The binder covers a largely helical surface of a DUF4242 domain-containing protein from Candidatus Pelagibacterales, where exposed hydrophobic side chains lie among charged and polar ones. It is a nanobody (VHH) of 113 residues, numbered sequentially along the chain rather than by an antibody scheme.

Target sequence: MKNYMVTHTFKSKEAKAKMIEVTGSMSMEDMTKAMTSENAKCQMSWSTPGDNLTMYCWWKGTDPDAINKQLESMNDFYEPHKFVECTDDIIDFNA

Starting nanobody: DVQLQASGGGSVQAGGSLRLSCVASQNISDFYELGWYRQVPGSQRERVALILGKFISAAGSVEGRFTISRDNAKNSIYLQMNNLKPEDSAVYYCRARDDDDYWGQGTQVTVSS

This is the structural model for those sequences.
Amino acid sequence: MKNYMVTHTFKSKEAKAKMIEVTGSMSMEDMTKAMTSENAKCQMSWSTPGDNLTMYCWWKGTDPDAINKQLESMNDFYEPHKFVECTDDIIDFNA
Amino acid sequence: DVQLQASGGGSVQAGGSLRLSCVASQNISDFYELGWYRQVPGSQRERVALILGKFISAAGSVEGRFTISRDNAKNSIYLQMNNLKPEDSAVYYCRARDDDDYWGQGTQVTVSS
């Protein structure tokens, strides 16, 4: 499992609004299941405010294809994701 | 291990209706996603309808004609297919997702002109 900083970009304001509706209909347990598999696991997710179409997520995954597969039911709402592989050297200033 | 058993396929004339059923071996409330997909030989499997949490959607090509539903008491997922067209002919697969990804064996739908 490698660390990835992943940029998710919604295709439009309408796509962002639909994803908010989808996720708002899901329990936290169901959302966790949707973001977790043997080969891909979302660690943290940051949304941007308003009409900004970008989300930033920290993923652990075997490769970008595993993360894309994990998100396949949601990928119609996004442009192709951008992946930056990161090291395991995570500094948590609040630990 | 989760097993999904799909049924209800068959041959029907254009304009007809079919109801597909999919029975799960465990409680379907355990899955965050339930869906129906279809595949024509030589093509990729395509999503037809899904339930994501409480959100329900259908592909544009079948919107207004196909309806996905669930019956938790029977551990069953349904696809009601109305006003069938020849282009709806395919193998239909049910799908359930939790931490893992489960597929039914498929059921053939054939719509004749």
């Amino acid at each position: 499992m490698k660390n990835y900083m992943v940029t998710h970009t919604f295709k439009s304001k309408e796509a962002k609004a639909k994803m908010i509706e989808v996720t708002g209909s899901m329990s936290m347990e169901d959302m966790t299941k949707a973001m977790t598999s043997e080969n891909a696991k979302c660690q943290m997710s940051w949304s941007t405010p308003g009409d900004n179409l970008t989300m930033y997520c920290w993923w652990k995954g075997t490769d970008p294809d595993a993360i894309n597969k994990q998100l396949e039911s949601m990928n119609d709402f996004y442009e192709p994701h951008k992946f930056v592989e990161c090291t395991d050297d995570i500094i948590d200033f609040n630990a | 291990d989760v097993q999904l058993q799909a049924s209800g396929g068959g041959s029907v004339q254009a304009g007809g209706s079919l109801r597909l059923s999919c029975v799960a071996s465990q409680n379907i409330s355990d899955f965050y996603e339930l869906g129906w997909y279809r595949q024509v030989p030589g093509s990729q499997r395509e999503r037809v309808a899904l339930i994501l949490g409480k959100f329900i959607s259908a592909a544009g090509s079948v919107e207004g004609r196909f309806t996905i539903s669930r019956d938790n008491a029977k551990n069953s997922i349904y696809l009601q297919m109305n006003n069938l067209k020849p282009e709806d002919s395919a193998v239909y697969y049910c799908r359930a997702r939790d931490d893992d990804d489960y597929w039914g064996q498929g059921t053939q739908v054939t719509v004749s002109s």

In the starting design, CDR1 lies against target M26, D30, K33 and A34, while CDR2 covers target E21 and V22. Binder E33 and R97 hydrogen-bond to target S73, and binder R47 and R95 form salt bridges with target D76 and E72, respectively. Nothing here is measured in a lab: the structures and the effect of each mutation are all computed predictions. Each variant is built on the incumbent, the best design so far, and compared with it.

## Variant 1: K54W

K54W ranks worse, and the starting design stays the incumbent. The CDR2 lysine only grazes target S25, yet with tryptophan in its place the complex cannot be modelled reliably. A bulky ring may be hard to accommodate here, but there are no dependable contacts to confirm that.

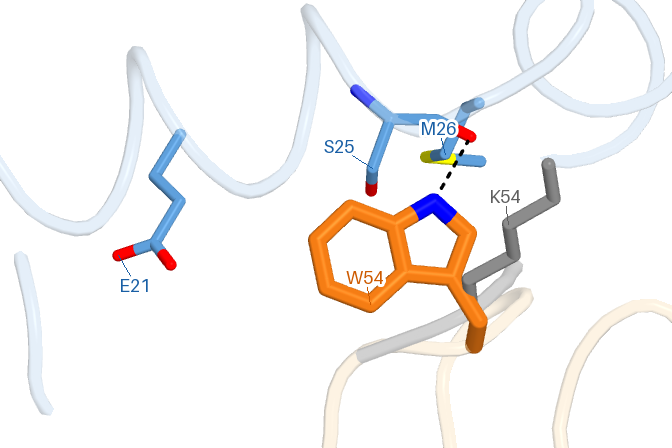
K54W beside target E21, S25 and M26, with the old side chain in gray, the new one in orange and target residues in blue. Each close-up shows one of several predicted models, with close polar atoms joined by dashes; the text follows the consensus of the predictions, so the two can differ.

## Variant 2: Y32W

Y32W is predicted to boost binding and becomes the incumbent. The CDR1 tyrosine rests against target M26, D30, K33 and A34. Tryptophan keeps all of these and also reaches target M74, so its larger ring probably covers the methionine-rich patch more fully. Elsewhere, framework Y37 gains a hydrogen bond to target S73.

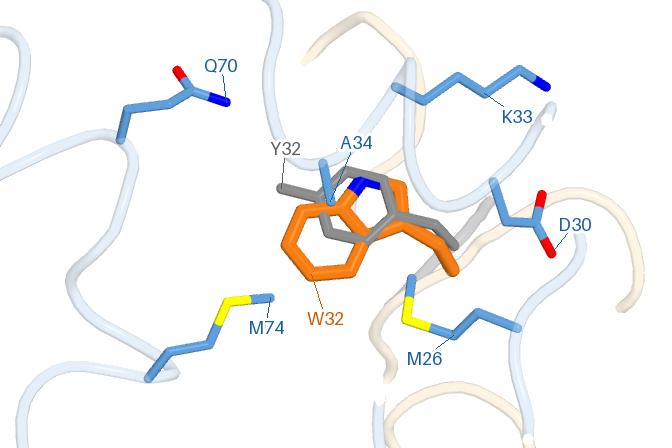
Y32W with target M26, D30, K33, A34, Q70 and M74.

## Variant 3: D99Y

With D99Y, predicted affinity rises sharply, and the mutation is carried forward. The CDR3 aspartate touches only target K33, whereas tyrosine spreads across T32, K33 and T36. An aromatic ring can lie along the aliphatic part of a lysine and against threonine methyl groups, which seems worth more here than a negative charge. The backbone of binder D30 regains its starting hydrogen bond to target K33, although binder W32 loses touch with M26.

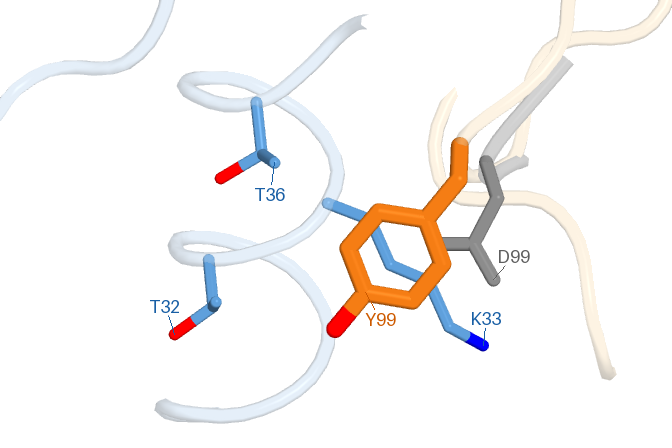
D99Y with target T32, K33 and T36.

## Variant 4: R95H

R95H ranks far worse and is discarded. The CDR3 arginine forms a salt bridge with target E72, and the histidine variant yields no trustworthy binding mode. Histidine is shorter and mostly uncharged at neutral pH, so the likely cause is the loss of that charge pairing.

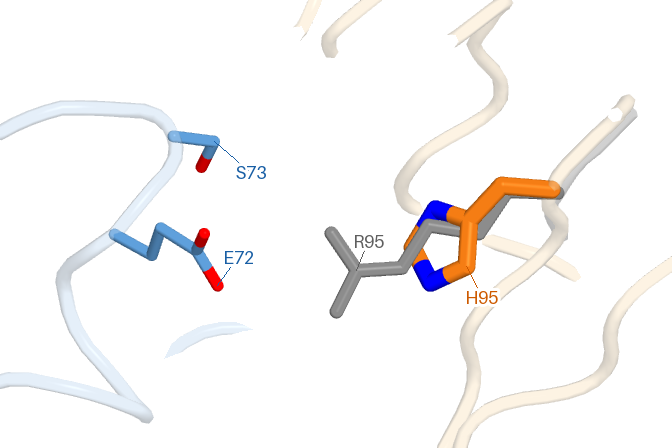
R95H with target E72 and S73.

## Variant 5: S29E and F55V

Together, S29E and F55V are predicted to be advantageous, and both enter the incumbent. CDR1 position 29 makes no consistent target contact as either serine or glutamate. In CDR2, F55 lies against target E21 and V22, and valine keeps these while adding K18.

The backbone of binder I56 now hydrogen-bonds to target K18, and binder W32 recovers its contact with M26, while the backbone of binder L52 loses a hydrogen bond to S25. The smaller valine may let CDR2 settle differently against the helix, but neither mutation is tested alone, so the credit belongs to the pair.

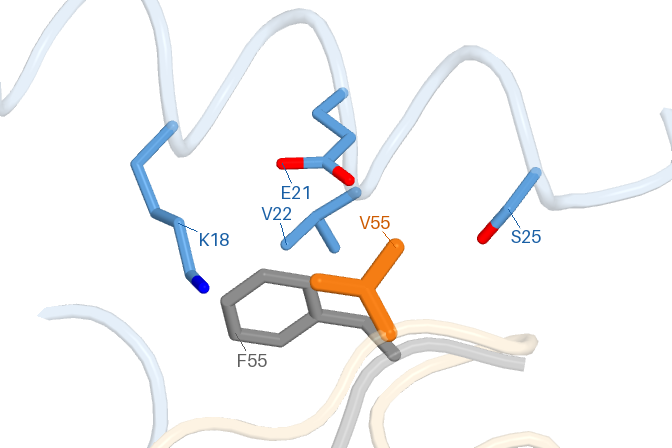
F55V with target K18, E21, V22 and S25.

## Variant 6: G53R

G53R is predicted to diminish binding greatly, so the incumbent stands. The CDR2 glycine just brushes target S25 and M26. Arginine presses against both and forms a salt bridge with target D30, but backbone hydrogen bonds disappear between binder K54 and target S25, and between binder D30 and target K33. Fitting in a side chain apparently disturbs the loops more than the new salt bridge can repay.

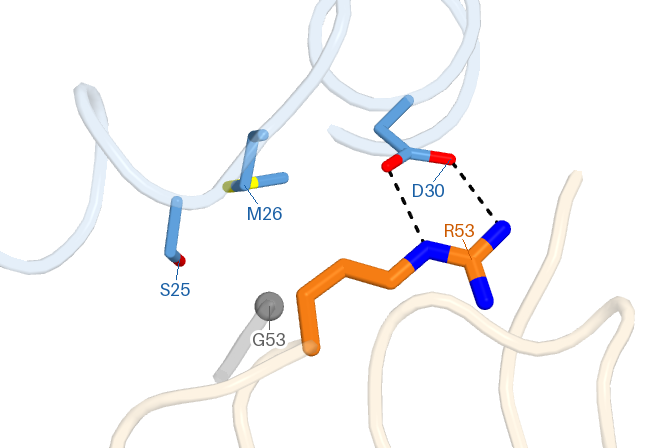
G53R with target S25, M26 and D30.

## Variant 7: D30E

D30E on the binder is predicted to be tolerated, ranking about level with the incumbent, and is not adopted. Both residues hydrogen-bond to target K33 through their backbone. That probably explains why a slightly longer acidic side chain makes little difference at this CDR1 position.

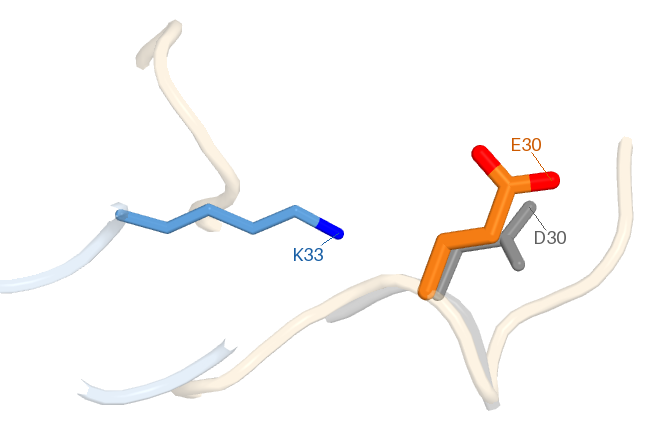
Binder mutation D30E with target K33.

## Variant 8: G53N and K54L

The combination of G53N and K54L ranks far worse and is dropped. In the incumbent, G53 sits lightly against target S25 and M26, while K54 contacts S25 and hydrogen-bonds to it through the backbone. The variant has no reliably predicted placement on the target. Both positions have already proved sensitive, and the effect cannot be divided between them.

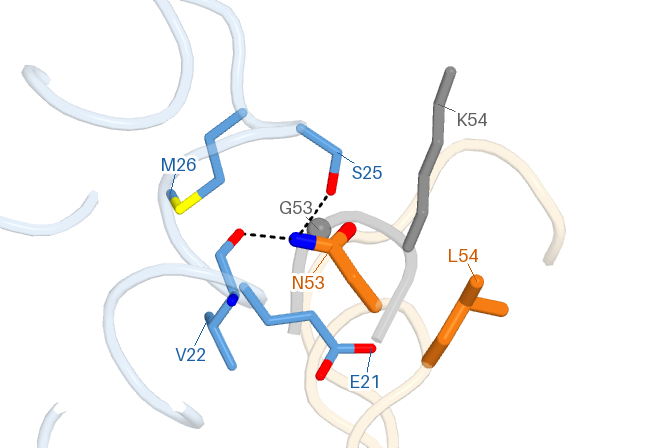
G53N and K54L with target E21, V22, S25 and M26.

## Variant 9: G53L

Predicted affinity falls steeply with G53L, leaving the incumbent in place. The nanobody docks in a different pose, with leucine against target V22 and M74 instead of in glycine's spot by S25 and M26. Those are reasonable partners for a leucine, but the shift suggests that the original arrangement cannot accommodate it.

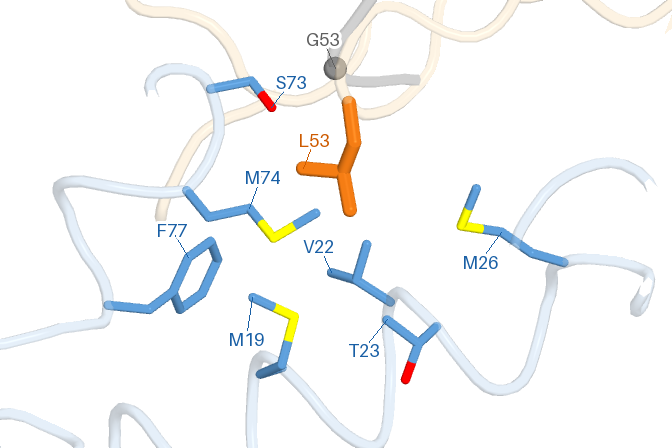
G53L, with the old binder laid onto the new pose, among target M19, V22, T23, M26, S73, M74 and F77.

## Variant 10: W32Y and Y99D

W32Y with Y99D is expected to hurt badly, and the incumbent keeps W32 and Y99. These mutations restore the starting residues: position 32 no longer reaches target M74, and position 99 gives up T32 and T36, retaining only K33. The hydrogen bonds from binder D30 to target K33 and from binder Y37 to target S73 also go.

Framework R45 gains a salt bridge with target E72, and binder D101 is no longer close to that like charge, but this does not compensate. The result agrees with the separate gains in variants 2 and 3.

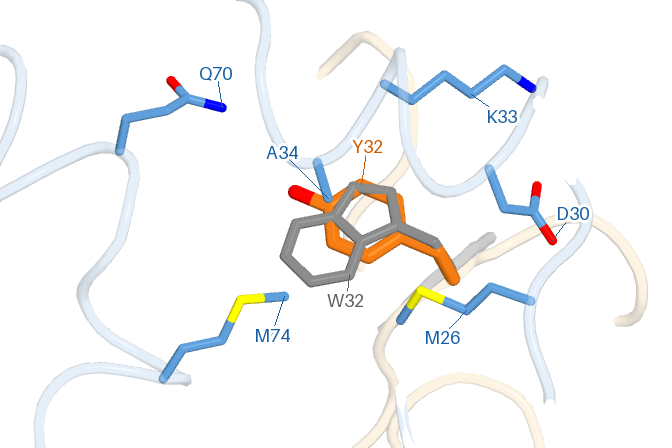
W32Y with target M26, D30, K33, A34, Q70 and M74.

## Variant 11: I56V

I56V leaves predicted affinity essentially unchanged, and isoleucine is retained. This CDR2 position meets target K18 through a backbone hydrogen bond, which valine preserves. The methyl group that is removed appears to contribute little to the interface.

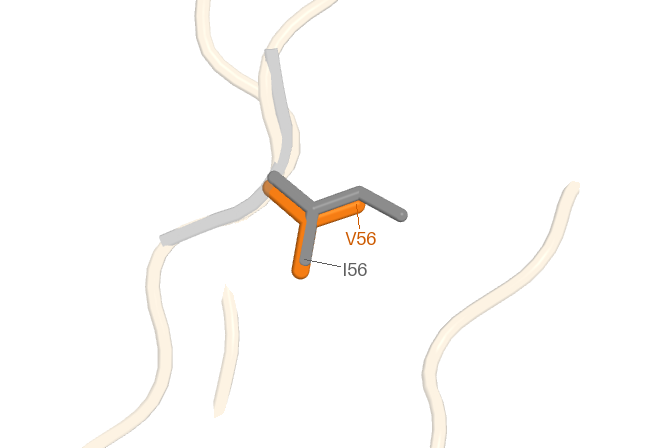
I56V, with no target residue close enough to be drawn.

## Variant 12: G53S

G53S ranks worse and is set aside. Serine fits against target S25 and M26 more closely than glycine and hydrogen-bonds to the backbone of S25. However, binder K54 loses its own backbone hydrogen bond to S25, and relieving the like-charge approach of binder D101 to target E72 does not rescue the variant. That even serine carries a cost suggests the loop needs either glycine's small size or its backbone flexibility.

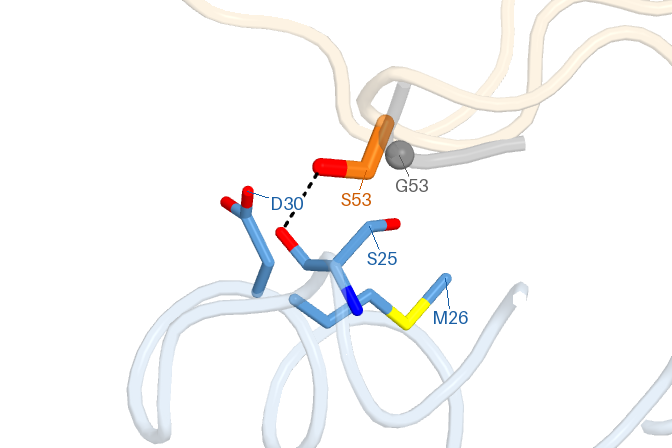
G53S with target S25, M26 and D30.

## Variant 13: S57R and D98T

S57R and D98T are jointly predicted to be very damaging, and neither is kept. CDR2 S57 only skims target F77, whereas arginine lies against it and forms a salt bridge with target D76. CDR3 position 98 has marginal contact with target K33 either way.

Binder R47 gains a hydrogen bond to the backbone of target E72, but binder V55 and I56 both lose hold of K18, and binder Y37 loses its bond to S73. The arginine may pull CDR2 out of position, though removing an acid near target K33 could also matter.

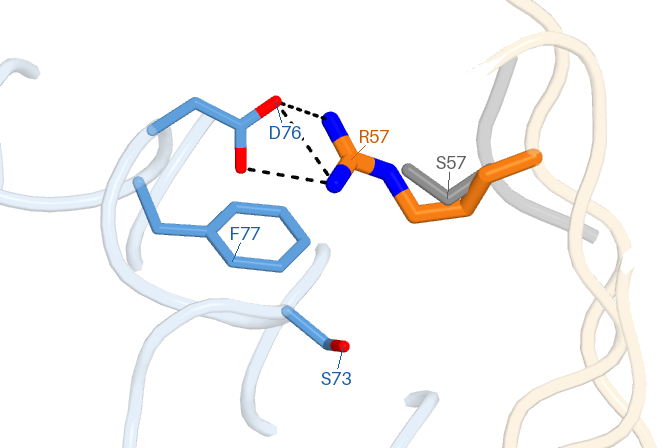
S57R with target S73, D76 and F77.

## Variant 14: G53W

G53W ranks far below the incumbent and is rejected. Glycine makes only slight contact with target S25 and M26, and with tryptophan the prediction settles on no dependable complex. The largest side chain fits the pattern of the other replacements here, which points to a lack of room or a need for glycine's backbone geometry.

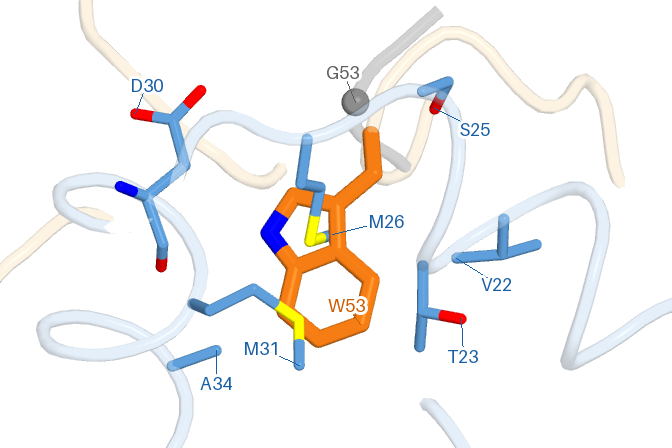
G53W, with the variant laid onto the earlier design's pose, among target V22, T23, S25, M26, D30, M31 and A34.

## Variant 15: L52Y

L52Y is predicted to diminish binding severely and is not carried forward. The CDR2 leucine sits against target V22. Tyrosine keeps that contact, extends to target S73 and hydrogen-bonds to its backbone, while its own backbone bonds to target S25. Meanwhile, binder Y37 loses its hydrogen bond to S73 and binder K54 no longer rests on S25. The longer side chain seems to gain its contacts at its neighbours' expense.

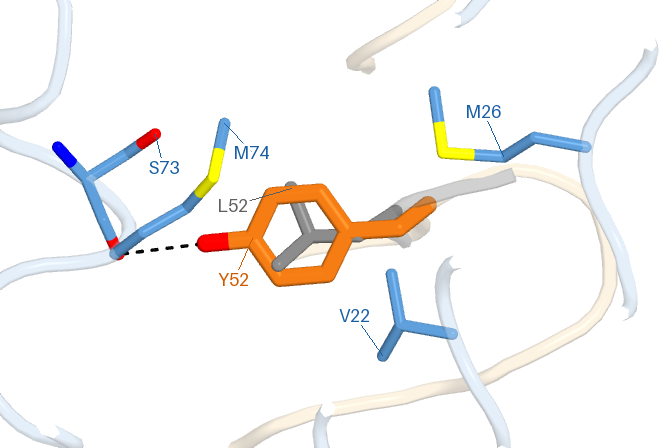
L52Y with target V22, M26, S73 and M74.

## Variant 16: L52V

L52V is expected to hurt, so the incumbent keeps leucine. Valine still touches target V22 and adds M26, but binder V55 and I56 lose their contacts with target K18. Since both a larger and a smaller residue rank worse, leucine's size and shape probably help seat the rest of CDR2.

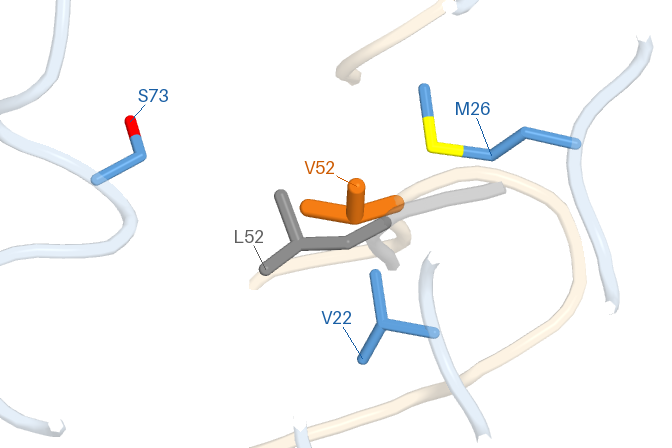
L52V with target V22, M26 and S73.

## The final design and what the target wants

The best design overall is variant 5, which carries S29E, Y32W, F55V and D99Y. It ranks far better than the starting nanobody, and its interface is predicted with confidence.

Final nanobody: DVQLQASGGGSVQAGGSLRLSCVASQNIEDFWELGWYRQVPGSQRERVALILGKVISAAGSVEGRFTISRDNAKNSIYLQMNNLKPEDSAVYYCRARDYDDYWGQGTQVTVSS

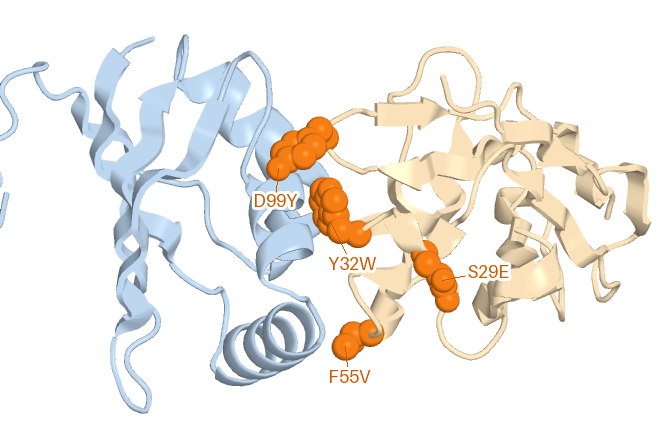
The whole final complex, with the target in pale blue, the binder in pale orange and the side chains that differ from the start as orange spheres.

The predictions favor aromatic side chains at two binder positions: tryptophan at 32, over the patch that includes target M26 and M74, and tyrosine at 99, across target T32, K33 and T36. They also favor arginine at 95, opposite target E72. Binder R47 pairs with target D76, and binder E33, Y37 and R97 hydrogen-bond to target S73, although these positions are never mutated.

Along the target's K18 to M26 stretch, the predictions favor a closely fitting CDR2, with leucine at 52, glycine at 53 and lysine at 54. Valine at 55 is supported only in combination with S29E. Binder positions 30 and 56, which make contact through the backbone, accept conservative swaps.

The changes to avoid are any side chain at 53, bulk at 52 or 54, a shorter residue at 52 and loss of the charge at 95. On this surface, a new salt bridge or hydrogen bond is not predicted to help when it costs the backbone hydrogen bonds to target K18, S25 or K33.